# Swaps in a minibinder against a Sel1 repeat family protein

Target, a Sel1 repeat family protein from Gammaproteobacteria: MKPGPVTPDRFKPDPFKEGLAAARRGDYATAAQLWGALAAQGDARAQYNLGFLCANGQGVPQDYAKAVEWYTKAADQGFAPAQFNLGVLLSRDDGVPPDYGAALKWYRKAAAQGDGDAQFNIGVTYAVGQGVRQDYVQAFAWYHRAHKAGHETAAKTRDSIAAEMTPEQLAEAGQRVDFS

Starting binder: MRRRRRLSPELAYELFLEAFSAALDRRPGEPRRSGRRARRRAREGMSPALFRAIERLARRVARRAR

The predicted pose of the binder on its target:
């Protein structure tokens, strides 16, 4: 089989897909090895996947600082899943000092790409006041946006926050969702 | 707006559970966007570290709500 058929030859030299196959069968050590090489070459998908393995200790020792490093490389390339996961890690109170401001910045970048989980987490940021002043109007609006992006629980969460809002806040929230 | 209160501890816990569990659903080999699966995994087998992180954040929010 010489360089001829497109489909069979495309699968033969694809370490990224080999890493996926290894991960699907639970062989995370092999996945980490394959994706590690690609990540070193700048492959954002591999950087993201390796960051995930590091964060969860799958096939490599669990290491949140290393996960942040890998996610940052992928996030800097605009990879929305990495931007979101980086935001989550930066907001944790667990081994790495939380940086709520940086987390919100990364969530906003993922949200601008339509990431509904990032939109939801911006809502949480405002609902609890992490790195910003608490603001139920903003939280409501972000949960609504996440709902429109397909987030399955955002509408219920939006309604839960609405139960804690004054009539004036609800009126303002209504105006915001009409213009957002 | 901030005239008085506040998120209950139960709601704060639910918010953080949802927020942190979504990242678990983005595992390699099965990329997806549903928060339902992340919430289910969090309820079924939360690591002690994740549980403690969620609990600490919820308690801080609850203390601040006063």
């Amino acid at each position: 089989m010489k360089p001829g058929p497109v489909t069979p030859d495309r699968f033969k030299p694809d370490p990224f897909k080999e890493g996926l196959a290894a991960a699907r069968r639970g062989d995370y050590a092999t996945a980490a090895q394959l994706w590690g090489a690609l990540a070193a070459q700048g492959d954002a998908r591999a950087q993201y996947n390796l960051g995930f393995l590091c964060a969860n200790g799958q096939g490599v020792p669990q290491d949140y600082a290393k996960a942040v490093e890998w996610y940052t490389k992928a996030a800097d390339q605009g990879f929305a899943p990495a931007q979101f996961n980086l935001g989550v890690l930066l907001s944790r109170d667990d081994g790495v000092p939380p940086d709520y401001g940086a987390a919100l910045k990364w969530y906003r970048k993922a949200a601008a790409q339509g990431d509904g989980d990032a939109q939801f987490n911006i809502g949480v940021t405002y609902a609890v006041g992490q790195g910003v002043r608490q603001d139920y109007v903003q939280a409501f609006a972000w949960y609504h946006r996440a709902h429109k992006a397909g987030h399955e629980t955002a509408a219920k969460t939006r309604d839960s926050i609405a139960a804690e809002m004054t009539p004036e806040q609800l009126a303002e929230a209504g105006q915001r969702v009409d213009f957002s | 707006m901030r005239r008085r209160r506040r998120l209950s501890p139960e709601l704060a816990y639910e918010l953080f559970l949802e927020a942190f569990s979504a990242a678990l659903d983005r595992r390699p080999g099965e990329p997806r966007r549903s928060g339902r699966r992340a919430r289910r995994r969090a309820r079924e087998g939360m690591s002690p570290a994740l549980f403690r992180a969620i609990e600490r954040l919820a308690r801080r929010v609850a203390r601040r709500a006063r």

Nothing here was measured; every structure and every effect on binding is a computed prediction.

## R2P/L57Q

Next to the starting design, the R2P/L57Q variant was predicted to bind better. In the binder's third helix, Leu57 had only grazed the target. Gln57 hydrogen-bonded to the backbone of target Ser91 and Asp93 and rested against Arg92 and Asp93. Binder loop position 2 made no lasting contact as either residue. An amide pairing with exposed backbone seemed the likelier cause, though neither swap was tested alone. This variant became the current lead.

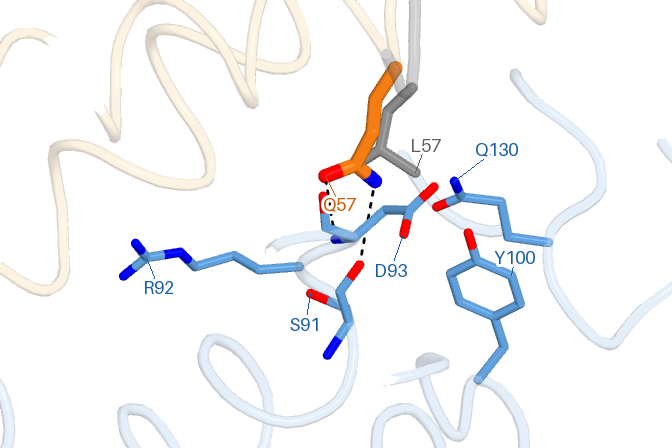
L57Q beside target Ser91, Arg92 and Asp93, with the old side chain gray, the new one orange and target residues blue. These views use one predicted model apiece and draw its polar contacts as dashes; the text goes by what most predictions agree on, which may be fewer bonds.

## A22Q/P28F

A22Q/P28F was annotated as probably a far worse binder. In the current lead, Ala22 of the first helix sat against target Phe84 and Asp117, while loop residue Pro28 nestled against target Trp35, Asn49 and Phe52. The variant could not be placed reliably, so its contacts were unknown. Either larger side chain may have overfilled its site, or losing proline may have loosened the loop. Both swaps were dropped.

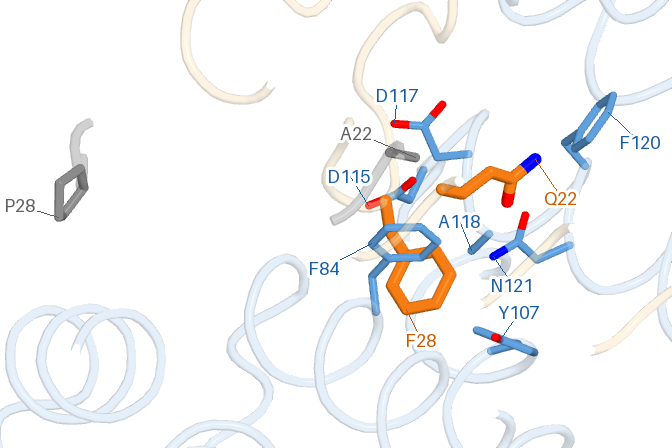
A22Q/P28F laid onto the earlier design's pose, with target Phe84, Asp117 and Phe120.

## E18M/F20L

For E18M/F20L, predicted binding was far lower. In the first helix, binder Glu18 had touched target Phe120 and His151 and hydrogen-bonded to the latter; Met18 kept only Phe120. Binder Leu20 lay against target Ser91 and Arg92, where Phe20 had met Arg92. Losing the polar bond may have mattered, and gains elsewhere, including a backbone hydrogen bond from binder Leu7 to target Tyr136, did not compensate. The current lead stood.

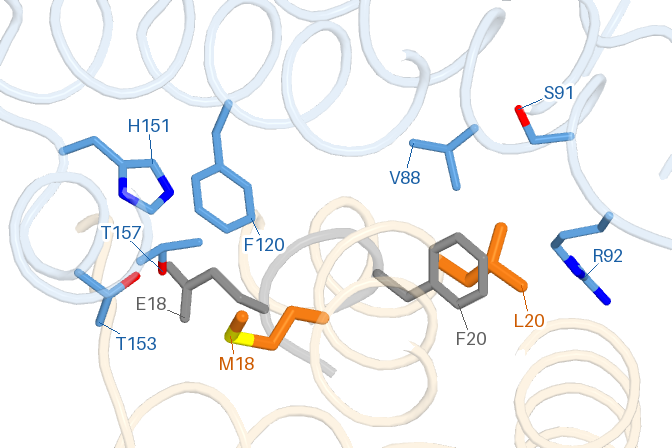
E18M/F20L with target Ser91, Arg92, Phe120 and His151.

## F16L/F20Y

With F16L/F20Y, modelled binding improved. Binder Phe20 had leaned only on target Arg92, whereas Tyr20 covered Val88, Ser91 and Arg92 and hydrogen-bonded to Gln130 and the Ser91 backbone. One helical turn away, binder Leu16 merely brushed target Val128 and Gln130, which Phe16 had contacted firmly. That pointed to tyrosine, with both a ring and a hydroxyl, as the probable source of the gain. Both swaps entered the current lead.

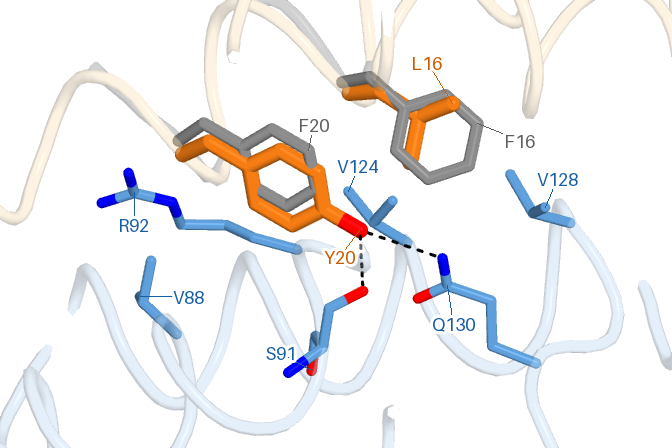
F16L/F20Y with target Val88, Ser91, Arg92, Val128 and Gln130.

## Y20L/R66N

The computed verdict on Y20L/R66N was that binding worsened. Binder Leu20 stayed against target Ser91 and Arg92 and made a backbone hydrogen bond to Arg92, but gave up the tyrosine's hydrogen bonds and its contact with target Val88. The binder's last residue had no stable partner before or after, so the loss probably arose at position 20. Neither swap was kept.

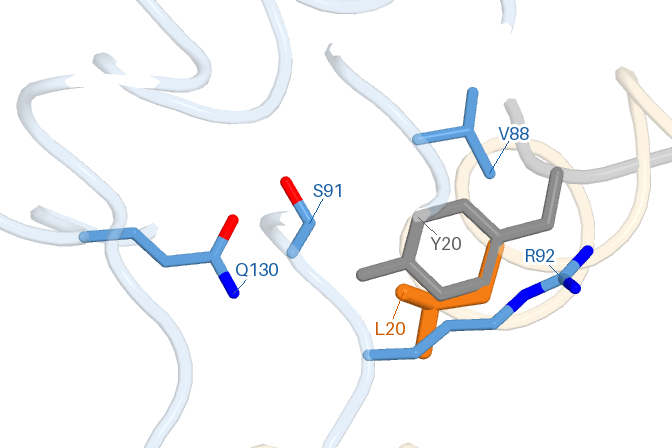
Y20L with target Val88, Ser91, Arg92 and Gln130.

## L16A/A53R

Next to the current lead, L16A/A53R was predicted to bind far worse. Binder Ala16 retained just a faint touch on target Val124. In the third helix, Arg53 reached target Asp94, which Ala53 had only skimmed. Meanwhile binder Tyr20 lost its hold on target Val88, Arg92 and the Ser91 backbone, suggesting that one or both swaps had unseated it. The variant was discarded.

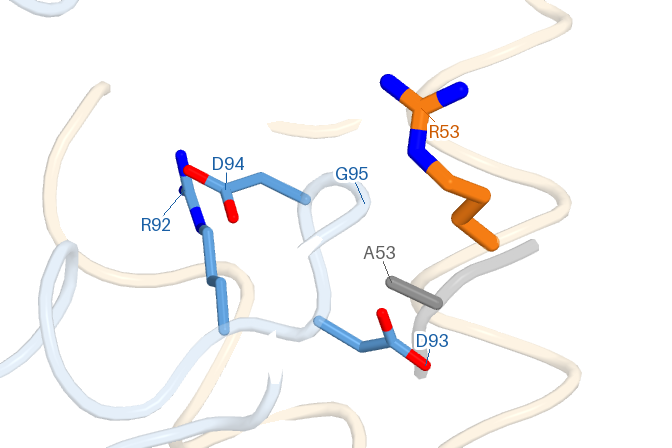
A53R with target Arg92, Asp93 and Asp94.

## R27Q/Q57R

R27Q/Q57R was marked as probably a worse binder. In the binder's loop, Gln27 kept the contact of Arg27 with target Phe52 and added hydrogen bonds to target Tyr28 and Gln58. Binder Arg57, however, lost the bonds that Gln57 had made to target Gln130 and the Ser91 and Arg92 backbone, and neighboring Arg56 let go of target Asp93. Arginine may have been too long for that site. The current lead was unchanged.

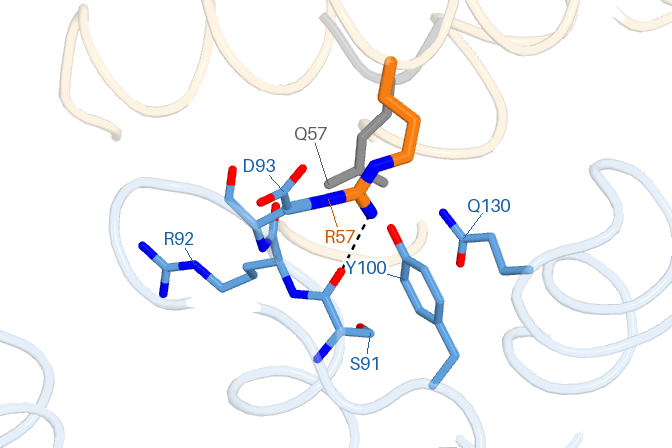
Q57R with target Ser91, Arg92, Asp93 and Gln130.

## L24Y/G45M

For L24Y/G45M, computed binding was higher. In the first helix, Leu24 had lightly touched target Phe52 and Asn56, and Tyr24 only grazed Asn56. Position 45, in the binder's second helix, made no steady contact either way. Binder Arg64 gained contact with target Gly129, but the contacts did not really explain the result. Methionine favors helices more than glycine does and may have steadied the fold. Both swaps were carried forward.

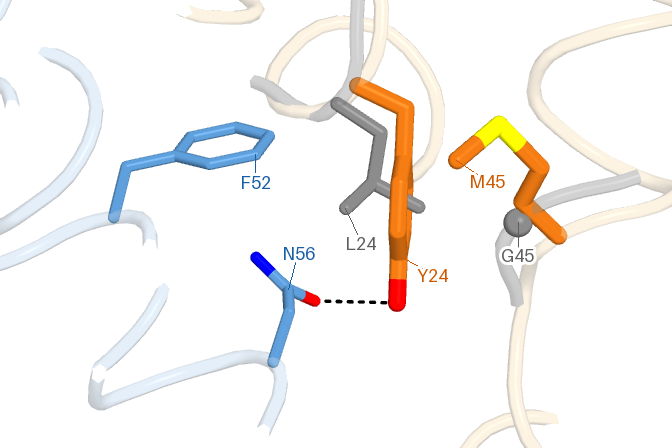
L24Y/G45M with target Phe52 and Asn56.

## Y20H/S34A

The predicted consequence of Y20H/S34A was weaker binding. Of the tyrosine's partners, binder His20 kept only target Arg92, perhaps because its shorter side chain could not reach the others. In the binder's loop, Ala34 lacked the hydroxyl of Ser34 and lost the hydrogen bond to target Glu152. Either loss could have been responsible, and the variant was set aside.

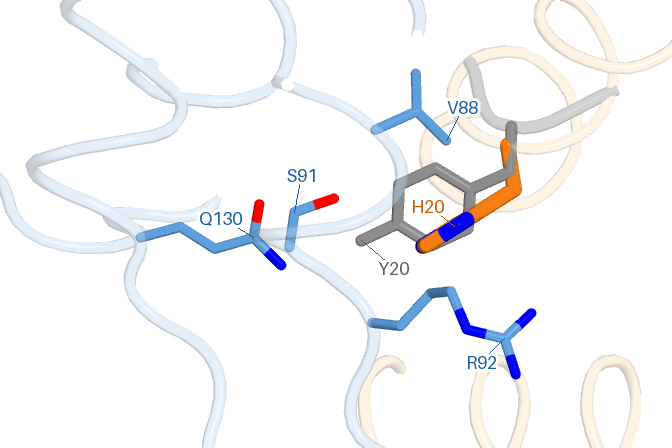
Y20H with target Val88, Ser91, Arg92 and Gln130.

## Y24L/A49Y

The modelled verdict on Y24L/A49Y was that binding worsened greatly. Restoring binder Leu24 brought back light contact with target Phe52 alongside Asn56. In the third helix, Tyr49 pressed on target Asp94, which Ala49 had scarcely reached, and binder Arg64 stopped packing against target Gly129. These small changes did not account for so large a drop. The current lead was retained.

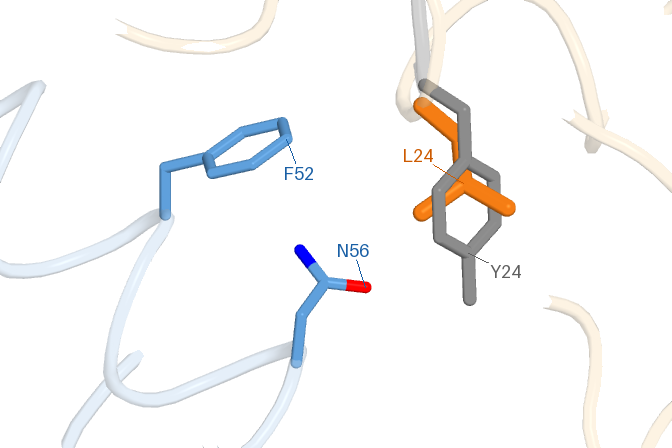
Y24L with target Phe52 and Asn56.

## A23R/R56H

Compared with the current lead, A23R/R56H was expected to bind far worse. Ala23, in the first helix, had fitted against target Val88. Arg23 also reached target Asn85 and Leu89, but brought its positive charge close to target Arg92. In the third helix, His56 lost the bond that Arg56 had made to the target's Asp93 backbone. Binder Tyr20 and Gln57 shed contacts too, so crowding, repulsion and the missing bond may all have contributed. Both swaps were rejected.

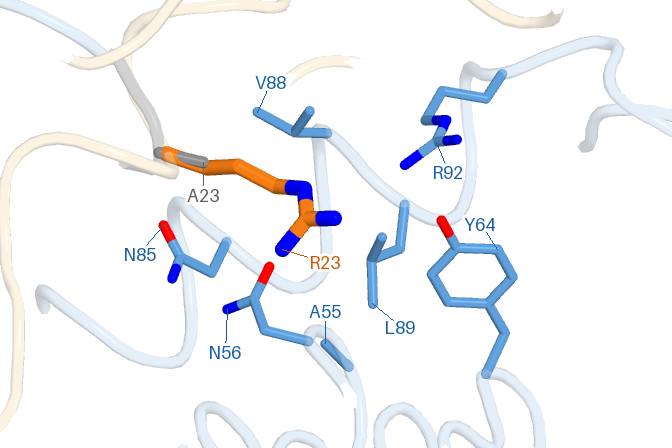
A23R with target Asn85, Val88, Leu89 and Arg92.

## S47R/V61R

S47R/V61R was annotated as probably a much poorer binder. Loop residue Ser47 had hardly touched target Asp94, while Arg47 formed a salt bridge with target Asp93. In the third helix, Arg61 lost the nonpolar contact of Val61 with target Val128. The binder shifted on the target, gaining some contacts but breaking the bonds from its Tyr20 to target Ser91 and its Ser34 to target Glu152. The salt bridge apparently could not offset these losses, and the current lead stayed.

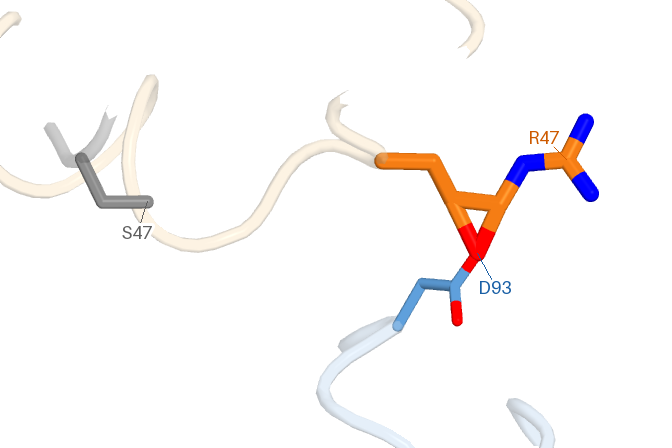
S47R with target Asp93, the old binder laid onto the new pose.

## R27K/G35Q

For R27K/G35Q, predicted binding was lower. Both swaps lay in the binder's loop. Lys27 kept target Phe52 and added a hydrogen bond to target Tyr28. Gln35 preserved the backbone bond to target Glu152 and also met His151 and Thr153. Next door, binder Ser34 lost its bond to Glu152, so glycine's flexibility may have helped position the serine. Neither swap was adopted.

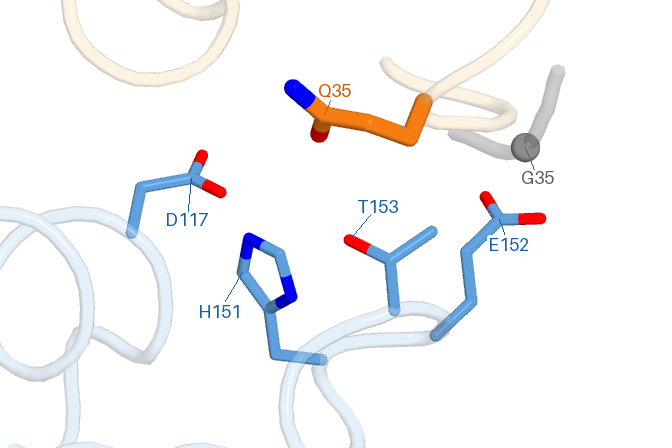
G35Q with target His151, Glu152 and Thr153.

## A53R/V61M

With A53R/V61M, modelled binding worsened. Binder Arg53 added a salt bridge to target Asp94, which Ala53 had simply rested on, and a bond to the Asp93 backbone. Binder Met61 extended beyond valine's partner, target Val128, to Tyr100 and Gln130. Yet binder Leu7, Arg56 and Gln57 lost hydrogen bonds to target Tyr136, Asp93 and Arg92, respectively. Longer side chains on the third helix may have disturbed the existing fit. The variant was dropped.

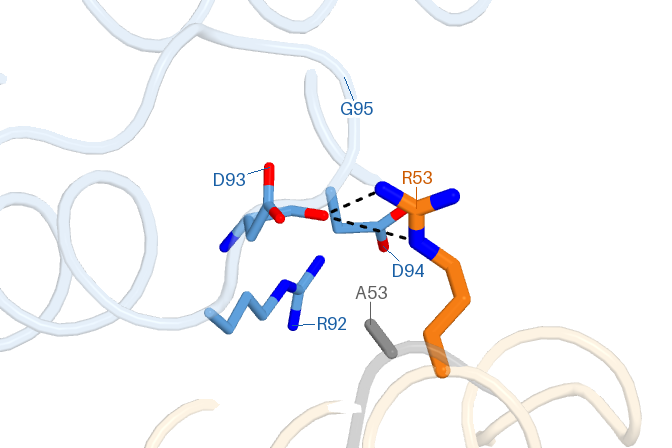
A53R with target Arg92, Asp93 and Asp94.

## S34H/R39Q

The computed verdict on S34H/R39Q was weaker binding. Binder His34 hydrogen-bonded to target Asp117 and lay against His151 and Glu152, but the bonds to Glu152 from binder Ser34 and the Gly35 backbone disappeared. In the second helix, Gln39 lost the faint touch of Arg39 on target His151. The exchange of loop bonds seemed the likelier cost, and the current lead remained.

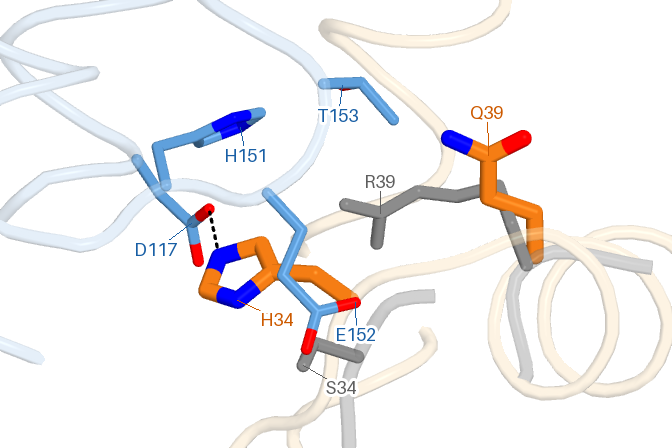
S34H/R39Q with target Asp117, His151 and Glu152.

## The best design and what the target favors

The best design carried R2P/F16L/F20Y/L24Y/G45M/L57Q. It was predicted to bind far better than the start, with a confidently modelled interface.

Final binder: MPRRRRLSPELAYELLLEAYSAAYDRRPGEPRRSGRRARRRAREMMSPALFRAIERQARRVARRAR

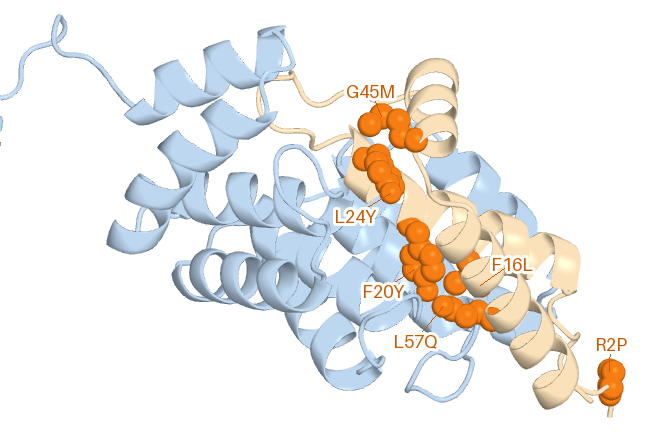
The final complex, with the target pale blue, the binder pale orange and side chains that differ from the start as orange spheres.

Because swaps came in pairs, preferences at single positions remained inferences. The predictions favored binder side chains that hydrogen-bond to target Gln130 and the backbone from Ser91 to Asp93: tyrosine at 20, glutamine at 57 and arginine at 56. They also favored compact residues at close contacts: binder Ala22 on target Phe84, Ala23 on Val88, Pro28 on Trp35 and Phe52, Ala53 on Asp94, and Val61 on Val128.

On the polar side, they favored keeping binder Glu18 near target Thr153, and binder Ser34 and Gly35 at target Glu152. Binder Leu7 on target Tyr136, and binder Arg26 bridging to target Asp115 and Asp117, also carried the modelled interface but were never varied.

The predictions argued against enlarging the compact positions, placing positive charge at binder position 23 beside target Arg92, and gaining new contacts, even salt bridges, at the expense of established hydrogen bonds.